# Changes to an antibody Fv modelled against a DUF2513 domain-containing protein

The target was a DUF2513 domain-containing protein from Enterobacterales.

Target sequence: MKPDYDIIRKLLGVFLESKRTFITIDDIIKGTDSGIIDEDFLFHFLLIVENGLISNKNLTCNSPEDVGLTFGLNGNIIKFQVPVRLTQSGIDFANALNQKPVLEKVKKELAEAPFTFVKAAAAKIFSKILSDKLGID

Starting Fv, with heavy chain (HC) and light chain (LC) each numbered sequentially: VH: EVQLVESGGGLVQPGGSLRLSCAASGFTFSSYFMHWVRQATGKGLEWVSGILNTGYTLYPDSVKGRFTISRENAKNSLYLQMNSLRAGDTAVYYCARRRQGYDIDYNSFDVWGQGTTVTVSS VL: DIQMTQSPSTLSASVGDRVTITCRASQSVDDYLAWYQQKPGKAPKLLIYKADTLESGVPSRFSGSGSGTEFTLTISSLQPDDFATYYCKQSYPGDTFGQGTKVEIK

Modelled complex:
Amino acid sequence: MKPDYDIIRKLLGVFLESKRTFITIDDIIKGTDSGIIDEDFLFHFLLIVENGLISNKNLTCNSPEDVGLTFGLNGNIIKFQVPVRLTQSGIDFANALNQKPVLEKVKKELAEAPFTFVKAAAAKIFSKILSDKLGID
Amino acid sequence: EVQLVESGGGLVQPGGSLRLSCAASGFTFSSYFMHWVRQATGKGLEWVSGILNTGYTLYPDSVKGRFTISRENAKNSLYLQMNSLRAGDTAVYYCARRRQGYDIDYNSFDVWGQGTTVTVSS
Amino acid sequence: DIQMTQSPSTLSASVGDRVTITCRASQSVDDYLAWYQQKPGKAPKLLIYKADTLESGVPSRFSGSGSGTEFTLTISSLQPDDFATYYCKQSYPGDTFGQGTKVEIK
């Protein structure tokens, strides 16, 4: 399975649309098209966790359990309520992907690129847009 | 029959330590999240700690750093190690099982023990 | 931190009365609310979870309603077995109990 940046934008977008500092994994799930923990959710949520884009109220995210996801003995998915926030890098990436030109460029030109490269590239494309808009070099 | 039985309560001086135990029976203990909830005399209920089936632990700020929850799945046992005890920790301590439901389980506690009393007094 | 406030703190009622207990959250907890019953000297017992869903074995005279910030536990016809203290608890997120409502015989 490969990163789908529409899915990533939607998951991170739940935080941007909230008026609260903290939301829960249930809020994130409810913000998806399916409203359930399917393979698309699980893959992309784990990418978000691994790349430090979200954390709990103690500013930690060393495992999915820190943000409300664990696995039972049968390998079944178990969710539980933990306060979850965007990290600074999560905010920056979410804002970048919220720019239609950034998202489209990422999807068309960086679909096969490493995730860490996509994060950096998205930030640069967004910075260029802002610089042009503000007349800053 | 599903049962939880607490033990290890007693009288302890401020600054002292005490270890509570909870023996579980009648269900697959290793599949459930487990919790401690306390109640001071004439007061309400207060969540004290939780532990996932995996051993991952949860604490409110009021006890973090002083209390340690643990479990031994092979012995169907839950523990609470309480250090640096204060008068404000005086309460009945209940062992509680998190209701395991698929998408509708909202951290409700469906099985409780009888409680064990902790008194912190000089 | 979410504060849970119950009203009234104490309620006097007779057998057969309709009893209503209110729980208010300091911010929205959606439907992440449970109700517990506790009799003197006994452990709490789960009555209602998900704001309105009866736990197995709980009499149908108990009902819950509400979402967001305001919740209600109703006993349609109070029975002698229902004289107890009632607690709400939110879990969105964390676990915070209300201070309790004691239902006493009039």

All structures and binding outcomes described here were computed, and none was measured.

## Design 1: HC Leu52Asp and LC Pro93Leu

Together, HC Leu52Asp and LC Pro93Leu were predicted to weaken binding greatly relative to the starting design, which remained the reference. HC Leu52, in CDR-H2, had rested against target Glu65, Thr70 and Phe80, while LC Pro93, in CDR-L3, had lain against target Gln81, Val82 and Pro83. The variant could not be placed reliably on the target. Aspartate may have been poorly suited to a site beside an aromatic ring and another carboxylate, but the two changes could not be judged separately.

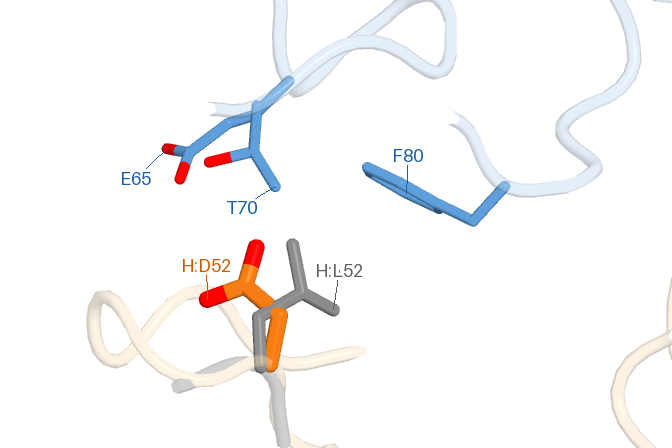
HC Leu52Asp, laid onto the earlier design's pose, with the old side chain in gray, the new one in orange and target Glu65, Thr70 and Phe80 in blue. These views use one predicted model apiece and draw its polar contacts as dashes; some don't hold up in repeat predictions, and the text doesn't count them.

## Design 2: HC Leu52Trp

The HC Leu52Trp variant was expected to bind the target far less avidly than the reference, and was dropped. No dependable binding mode emerged to replace leucine's fit against target Glu65, Thr70 and Phe80. Tryptophan kept the position hydrophobic, so its large, rigid ring was the more likely problem.

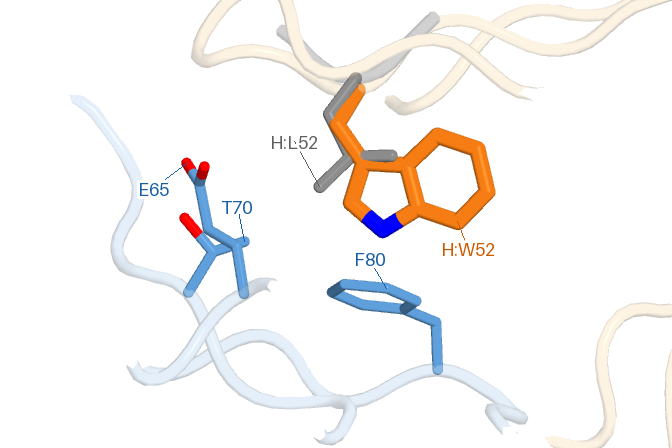
HC Leu52Trp with target Glu65, Thr70 and Phe80.

## Design 3: HC Leu52Met and HC Leu58Phe

In silico, HC Leu52Met with HC Leu58Phe lowered affinity sharply, and the reference was kept. Both CDR-H2 leucines had touched target Phe80, and the variant's orientation on the target was uncertain. A longer, unbranched methionine and a bulkier phenylalanine may have spoiled the shared fit around that ring, although either change could have been responsible.

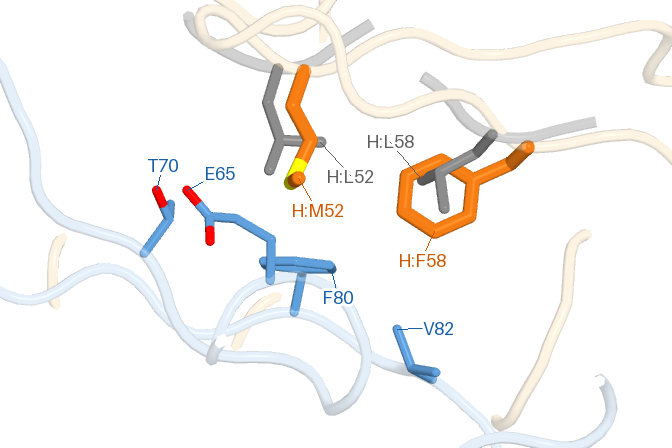
HC Leu52Met and HC Leu58Phe with target Glu65, Thr70, Phe80 and Val82.

## Design 4: HC Ser30Gly and HC Tyr106Asn

HC Ser30Gly and HC Tyr106Asn were predicted to have little effect on binding, and were not carried forward. In CDR-H1, serine and glycine alike only grazed target Leu73. In CDR-H3, neither tyrosine nor asparagine held a lasting contact. HC Asn53 gained a hydrogen bond to the backbone of target Phe71, without evident benefit. Both changed positions appeared peripheral.

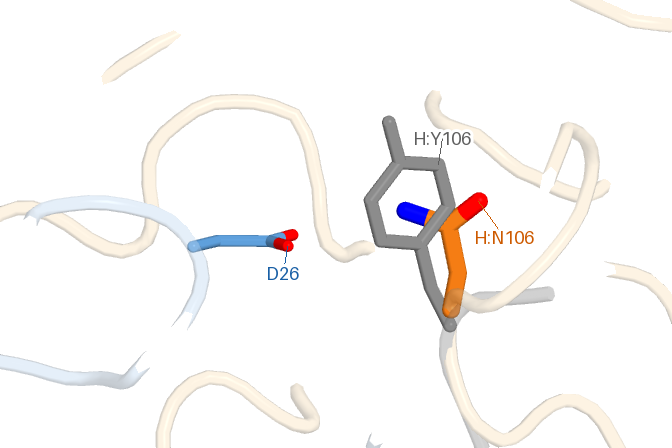
HC Tyr106Asn with target Asp26.

## Design 5: HC Arg98Trp

The HC Arg98Trp variant was predicted to bind less avidly than the reference, which stayed in place. This CDR-H3 arginine had only brushed target Lys79 and Phe80, yet the tryptophan variant yielded no trustworthy arrangement of the complex. Such faint contacts did not explain the loss. The indole may have crowded the interface or disturbed the loop.

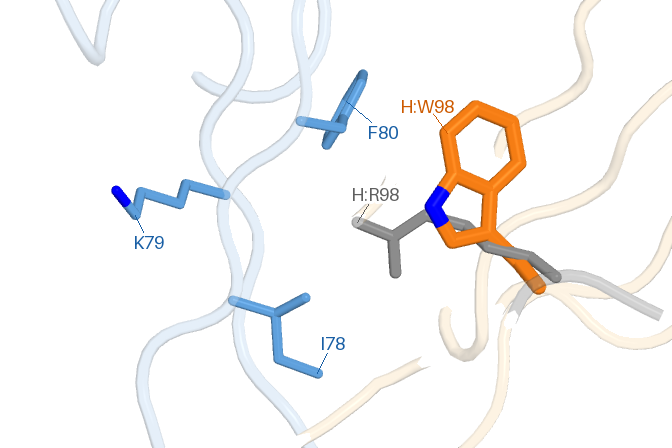
HC Arg98Trp with target Ile78, Lys79 and Phe80.

## Design 6: LC Pro93Met

In silico, LC Pro93Met raised affinity substantially, and this design became the reference. Proline had lain against target Gln81, Val82 and Pro83. Methionine kept the Pro83 contact and exchanged the others for Phe22 and Ile23, on another target loop. The adjacent LC Tyr92 also gained packing against target Arg20 and a backbone hydrogen bond with target Gln81.

The long, flexible, nonpolar side chain probably reached a hydrophobic patch that proline could not. Removing proline's ring may also have let the CDR-L3 backbone settle more favorably.

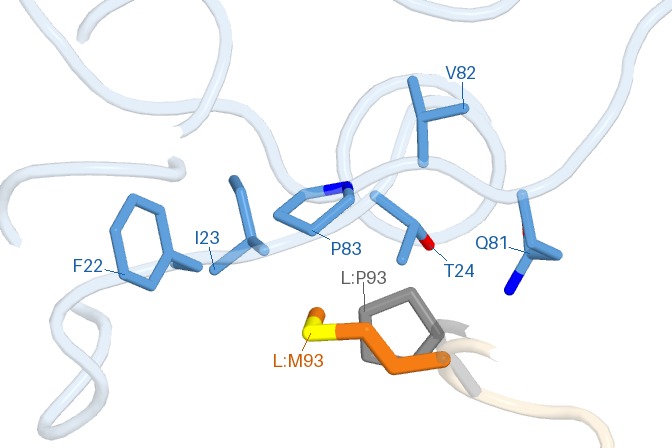
LC Pro93Met with target Phe22, Ile23, Thr24, Gln81, Val82 and Pro83.

## Design 7: HC Ile104Val

HC Ile104Val left predicted binding about the same, and was not adopted. The CDR-H3 isoleucine had made no persistent contact, and valine came only marginally within reach of target Lys79. Trimming one carbon from so exposed or peripheral a side chain apparently mattered little.

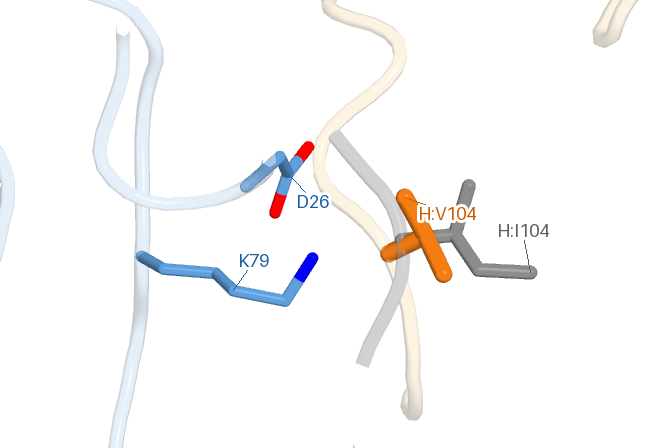
HC Ile104Val with target Asp26 and Lys79.

## Design 8: HC Leu52Phe and HC Asp103Ser

The variant carrying HC Leu52Phe and HC Asp103Ser was expected to bind less avidly than the reference, and was set aside. Leucine had bridged target Thr70 and Phe80, whereas phenylalanine reached only Phe80. HC position 103, in CDR-H3, had no consistent partner before or after. LC Gln27 gained packing and a hydrogen bond with target Arg20, but these did not compensate. The lost Thr70 contact pointed to a poorer fit at HC position 52, though an indirect effect of the serine remained possible.

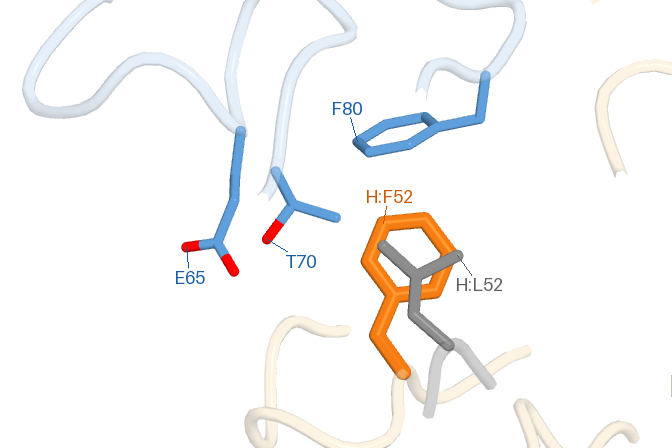
HC Leu52Phe with target Glu65, Thr70 and Phe80.

## Design 9: LC Asp30Tyr and LC Tyr92Phe

In silico, LC Asp30Tyr with LC Tyr92Phe reduced affinity markedly, so the reference was unchanged. LC Tyr92 had hydrogen-bonded to target Arg20 and Asp27, packed against both and Thr24, and made a backbone hydrogen bond with Gln81. LC Asp30, in CDR-L1, had sat near the like-charged target Asp27.

No credible complex was obtained. Removing the aspartate might have eased repulsion, but it brought in a bulky ring, while phenylalanine lacked the hydroxyl needed for side-chain hydrogen bonds. Either could have contributed.

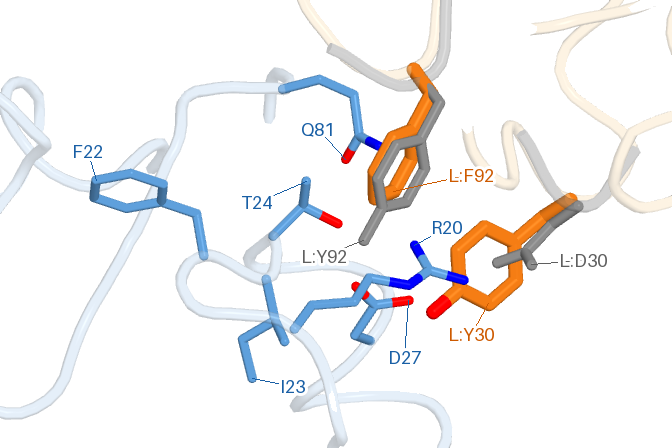
LC Tyr92Phe and LC Asp30Tyr, laid onto the earlier design's pose, with target Arg20, Phe22, Ile23, Thr24, Asp27 and Gln81.

## Design 10: HC Asp105Ser and LC Tyr92Asp

HC Asp105Ser and LC Tyr92Asp were predicted to weaken binding severely, and were discarded. HC Asp105, in CDR-H3, had rested against target Lys79, and LC Tyr92 had engaged target Arg20, Thr24, Asp27 and Gln81. The variant's position on the target was unresolved. Serine removed a negative charge beside the lysine, and the new aspartate replaced an aromatic surface with a charge likely to repel target Asp27. Their separate costs were unknown.

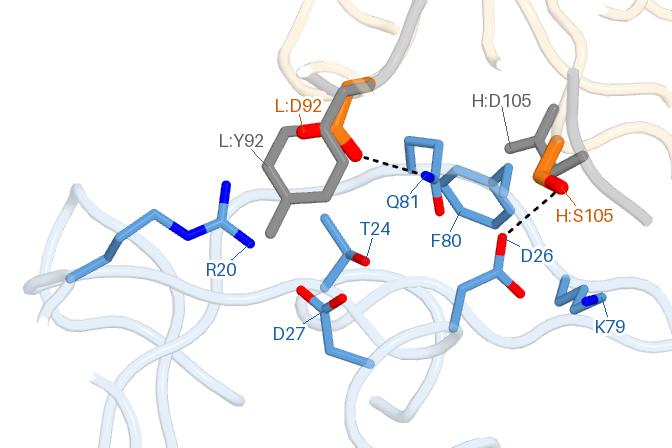
LC Tyr92Asp and HC Asp105Ser with target Arg20, Thr24, Asp26, Asp27, Lys79, Phe80 and Gln81.

## Design 11: HC Thr54Asp and HC Arg98Tyr

The HC Thr54Asp and HC Arg98Tyr variant was predicted to bind much less avidly than the reference, which was retained. HC Thr54, in CDR-H2, had hydrogen-bonded to target Glu65, while HC Arg98 had only skimmed target Lys79. No well-defined binding geometry was found. Aspartate would have swapped a hydrogen-bond donor for a charge repelling the glutamate. Tyrosine again put an aromatic ring at HC position 98, so both changes were plausible causes.

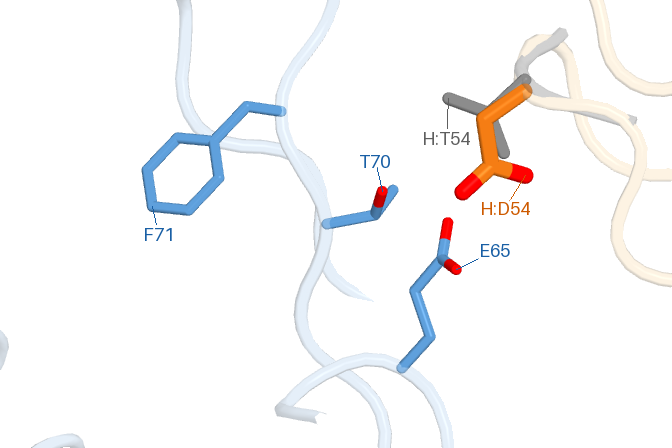
HC Thr54Asp, laid onto the earlier design's pose, with target Glu65, Thr70 and Phe71.

## Design 12: HC Arg98Val and HC Ile104Val

In silico, HC Arg98Val with HC Ile104Val raised affinity, and this design became the reference. HC Val98 made no sustained contact where arginine had grazed target Lys79. HC Val104 lightly touched target Ile78 and Lys79, where isoleucine had had no regular partner.

Elsewhere, HC Lys64 gained a hydrogen bond to target Asn58, and LC Tyr32 gained one to target Lys79. Against this, LC Asp30 came close to the like-charged target Asp26, HC Phe33 lost its packing on target Phe80, and LC Tyr92 lost its contacts with target Arg20.

Because HC Ile104Val alone had been neutral, the gain probably depended on HC Arg98Val, by itself or in combination. Valine may have removed a positive charge near target Lys79 without the bulk of tryptophan or tyrosine.

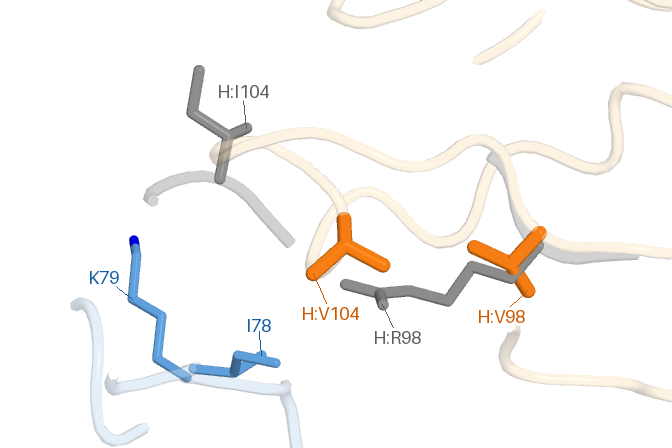
HC Ile104Val and HC Arg98Val, with the old binder laid onto the new pose, beside target Ile78 and Lys79.

## Design 13: HC Leu52Phe and LC Met93Asn

HC Leu52Phe and LC Met93Asn were predicted to weaken binding greatly, and neither was kept. The leucine had contacted target Thr70 and Phe80, and the methionine target Phe22, Ile23 and Pro83. The variant could not be positioned with confidence. Short, polar asparagine seemed a poor match for that hydrophobic patch, and HC Phe52 had already appeared in a design with weaker predicted binding, so the loss could not be assigned to either alone.

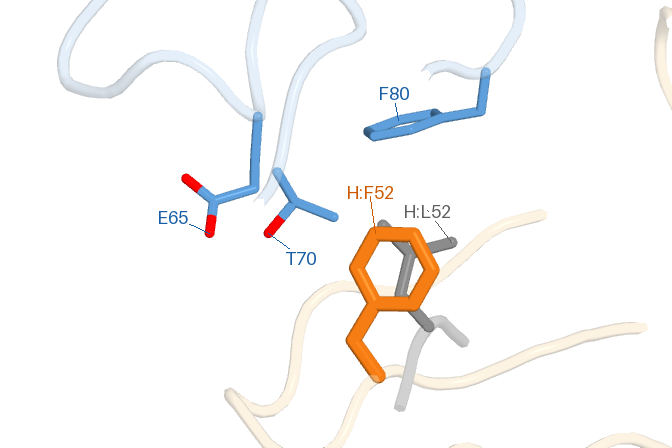
HC Leu52Phe with target Glu65, Thr70 and Phe80.

## Design 14: LC Ser91Lys

The LC Ser91Lys variant was expected to bind far less avidly than the reference, and was not pursued. At this CDR-L3 position, serine and lysine both made only glancing contact with target Gln81, which did not explain the result. The hydrogen bonds from HC Lys64 to target Asn58 and from LC Tyr32 to target Lys79 disappeared, as did the proximity of LC Asp30 to target Asp26. The long, charged side chain may have shifted the neighboring loops or the Fv's orientation.

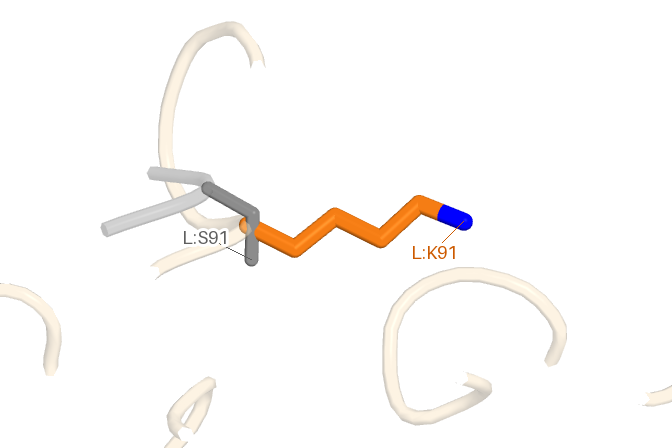
Close-up of LC Ser91Lys, with no target residue near enough to be drawn.

## Final design

Design 12 was the best overall, combining LC Pro93Met, HC Arg98Val and HC Ile104Val. It had a confidently modelled interface and was predicted to bind far better than the starting design.

Final sequence: VH: EVQLVESGGGLVQPGGSLRLSCAASGFTFSSYFMHWVRQATGKGLEWVSGILNTGYTLYPDSVKGRFTISRENAKNSLYLQMNSLRAGDTAVYYCARVRQGYDVDYNSFDVWGQGTTVTVSS VL: DIQMTQSPSTLSASVGDRVTITCRASQSVDDYLAWYQQKPGKAPKLLIYKADTLESGVPSRFSGSGSGTEFTLTISSLQPDDFATYYCKQSYMGDTFGQGTKVEIK

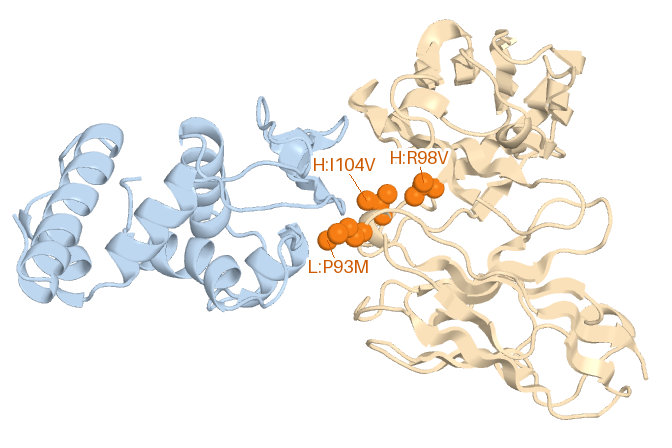
The whole final complex, with the target in pale blue, the binder in pale orange and the side chains that differ from the start as orange spheres.

## What the predictions favored against this target

In CDR-L3, the predictions favored a long, flexible, hydrophobic side chain at LC Met93, facing target Phe22, Ile23 and Pro83. Beside it, LC Tyr92 supplied a ring and hydroxyl for target Thr24 and Asp27. In CDR-H2, they favored medium-sized, branched HC Leu52 against target Thr70 and Phe80, and a neutral hydrogen-bond donor, HC Thr54, beside target Glu65. In CDR-H3, they favored small, uncharged valine at HC position 98, tested only alongside HC Val104.

Tyrosines that were never varied also carried the modelled interface: HC Tyr56 against target Glu65, Asp66 and Phe80, and LC Tyr32 against target Asp26, Lys79 and Gln81. Acidic side chains formed salt bridges with target lysines, HC Asp61 with Lys57, HC Asp105 with Lys79 and LC Asp30 with Lys30, although the last two also lay near target aspartates.

The clearest changes to avoid were tryptophan at HC positions 52 and 98 and lysine at LC position 91. Paired changes also argued, less firmly, against other replacements of HC Leu52 or LC Tyr92, new carboxylates near target Glu65 or Asp27, and a short polar residue at LC position 93.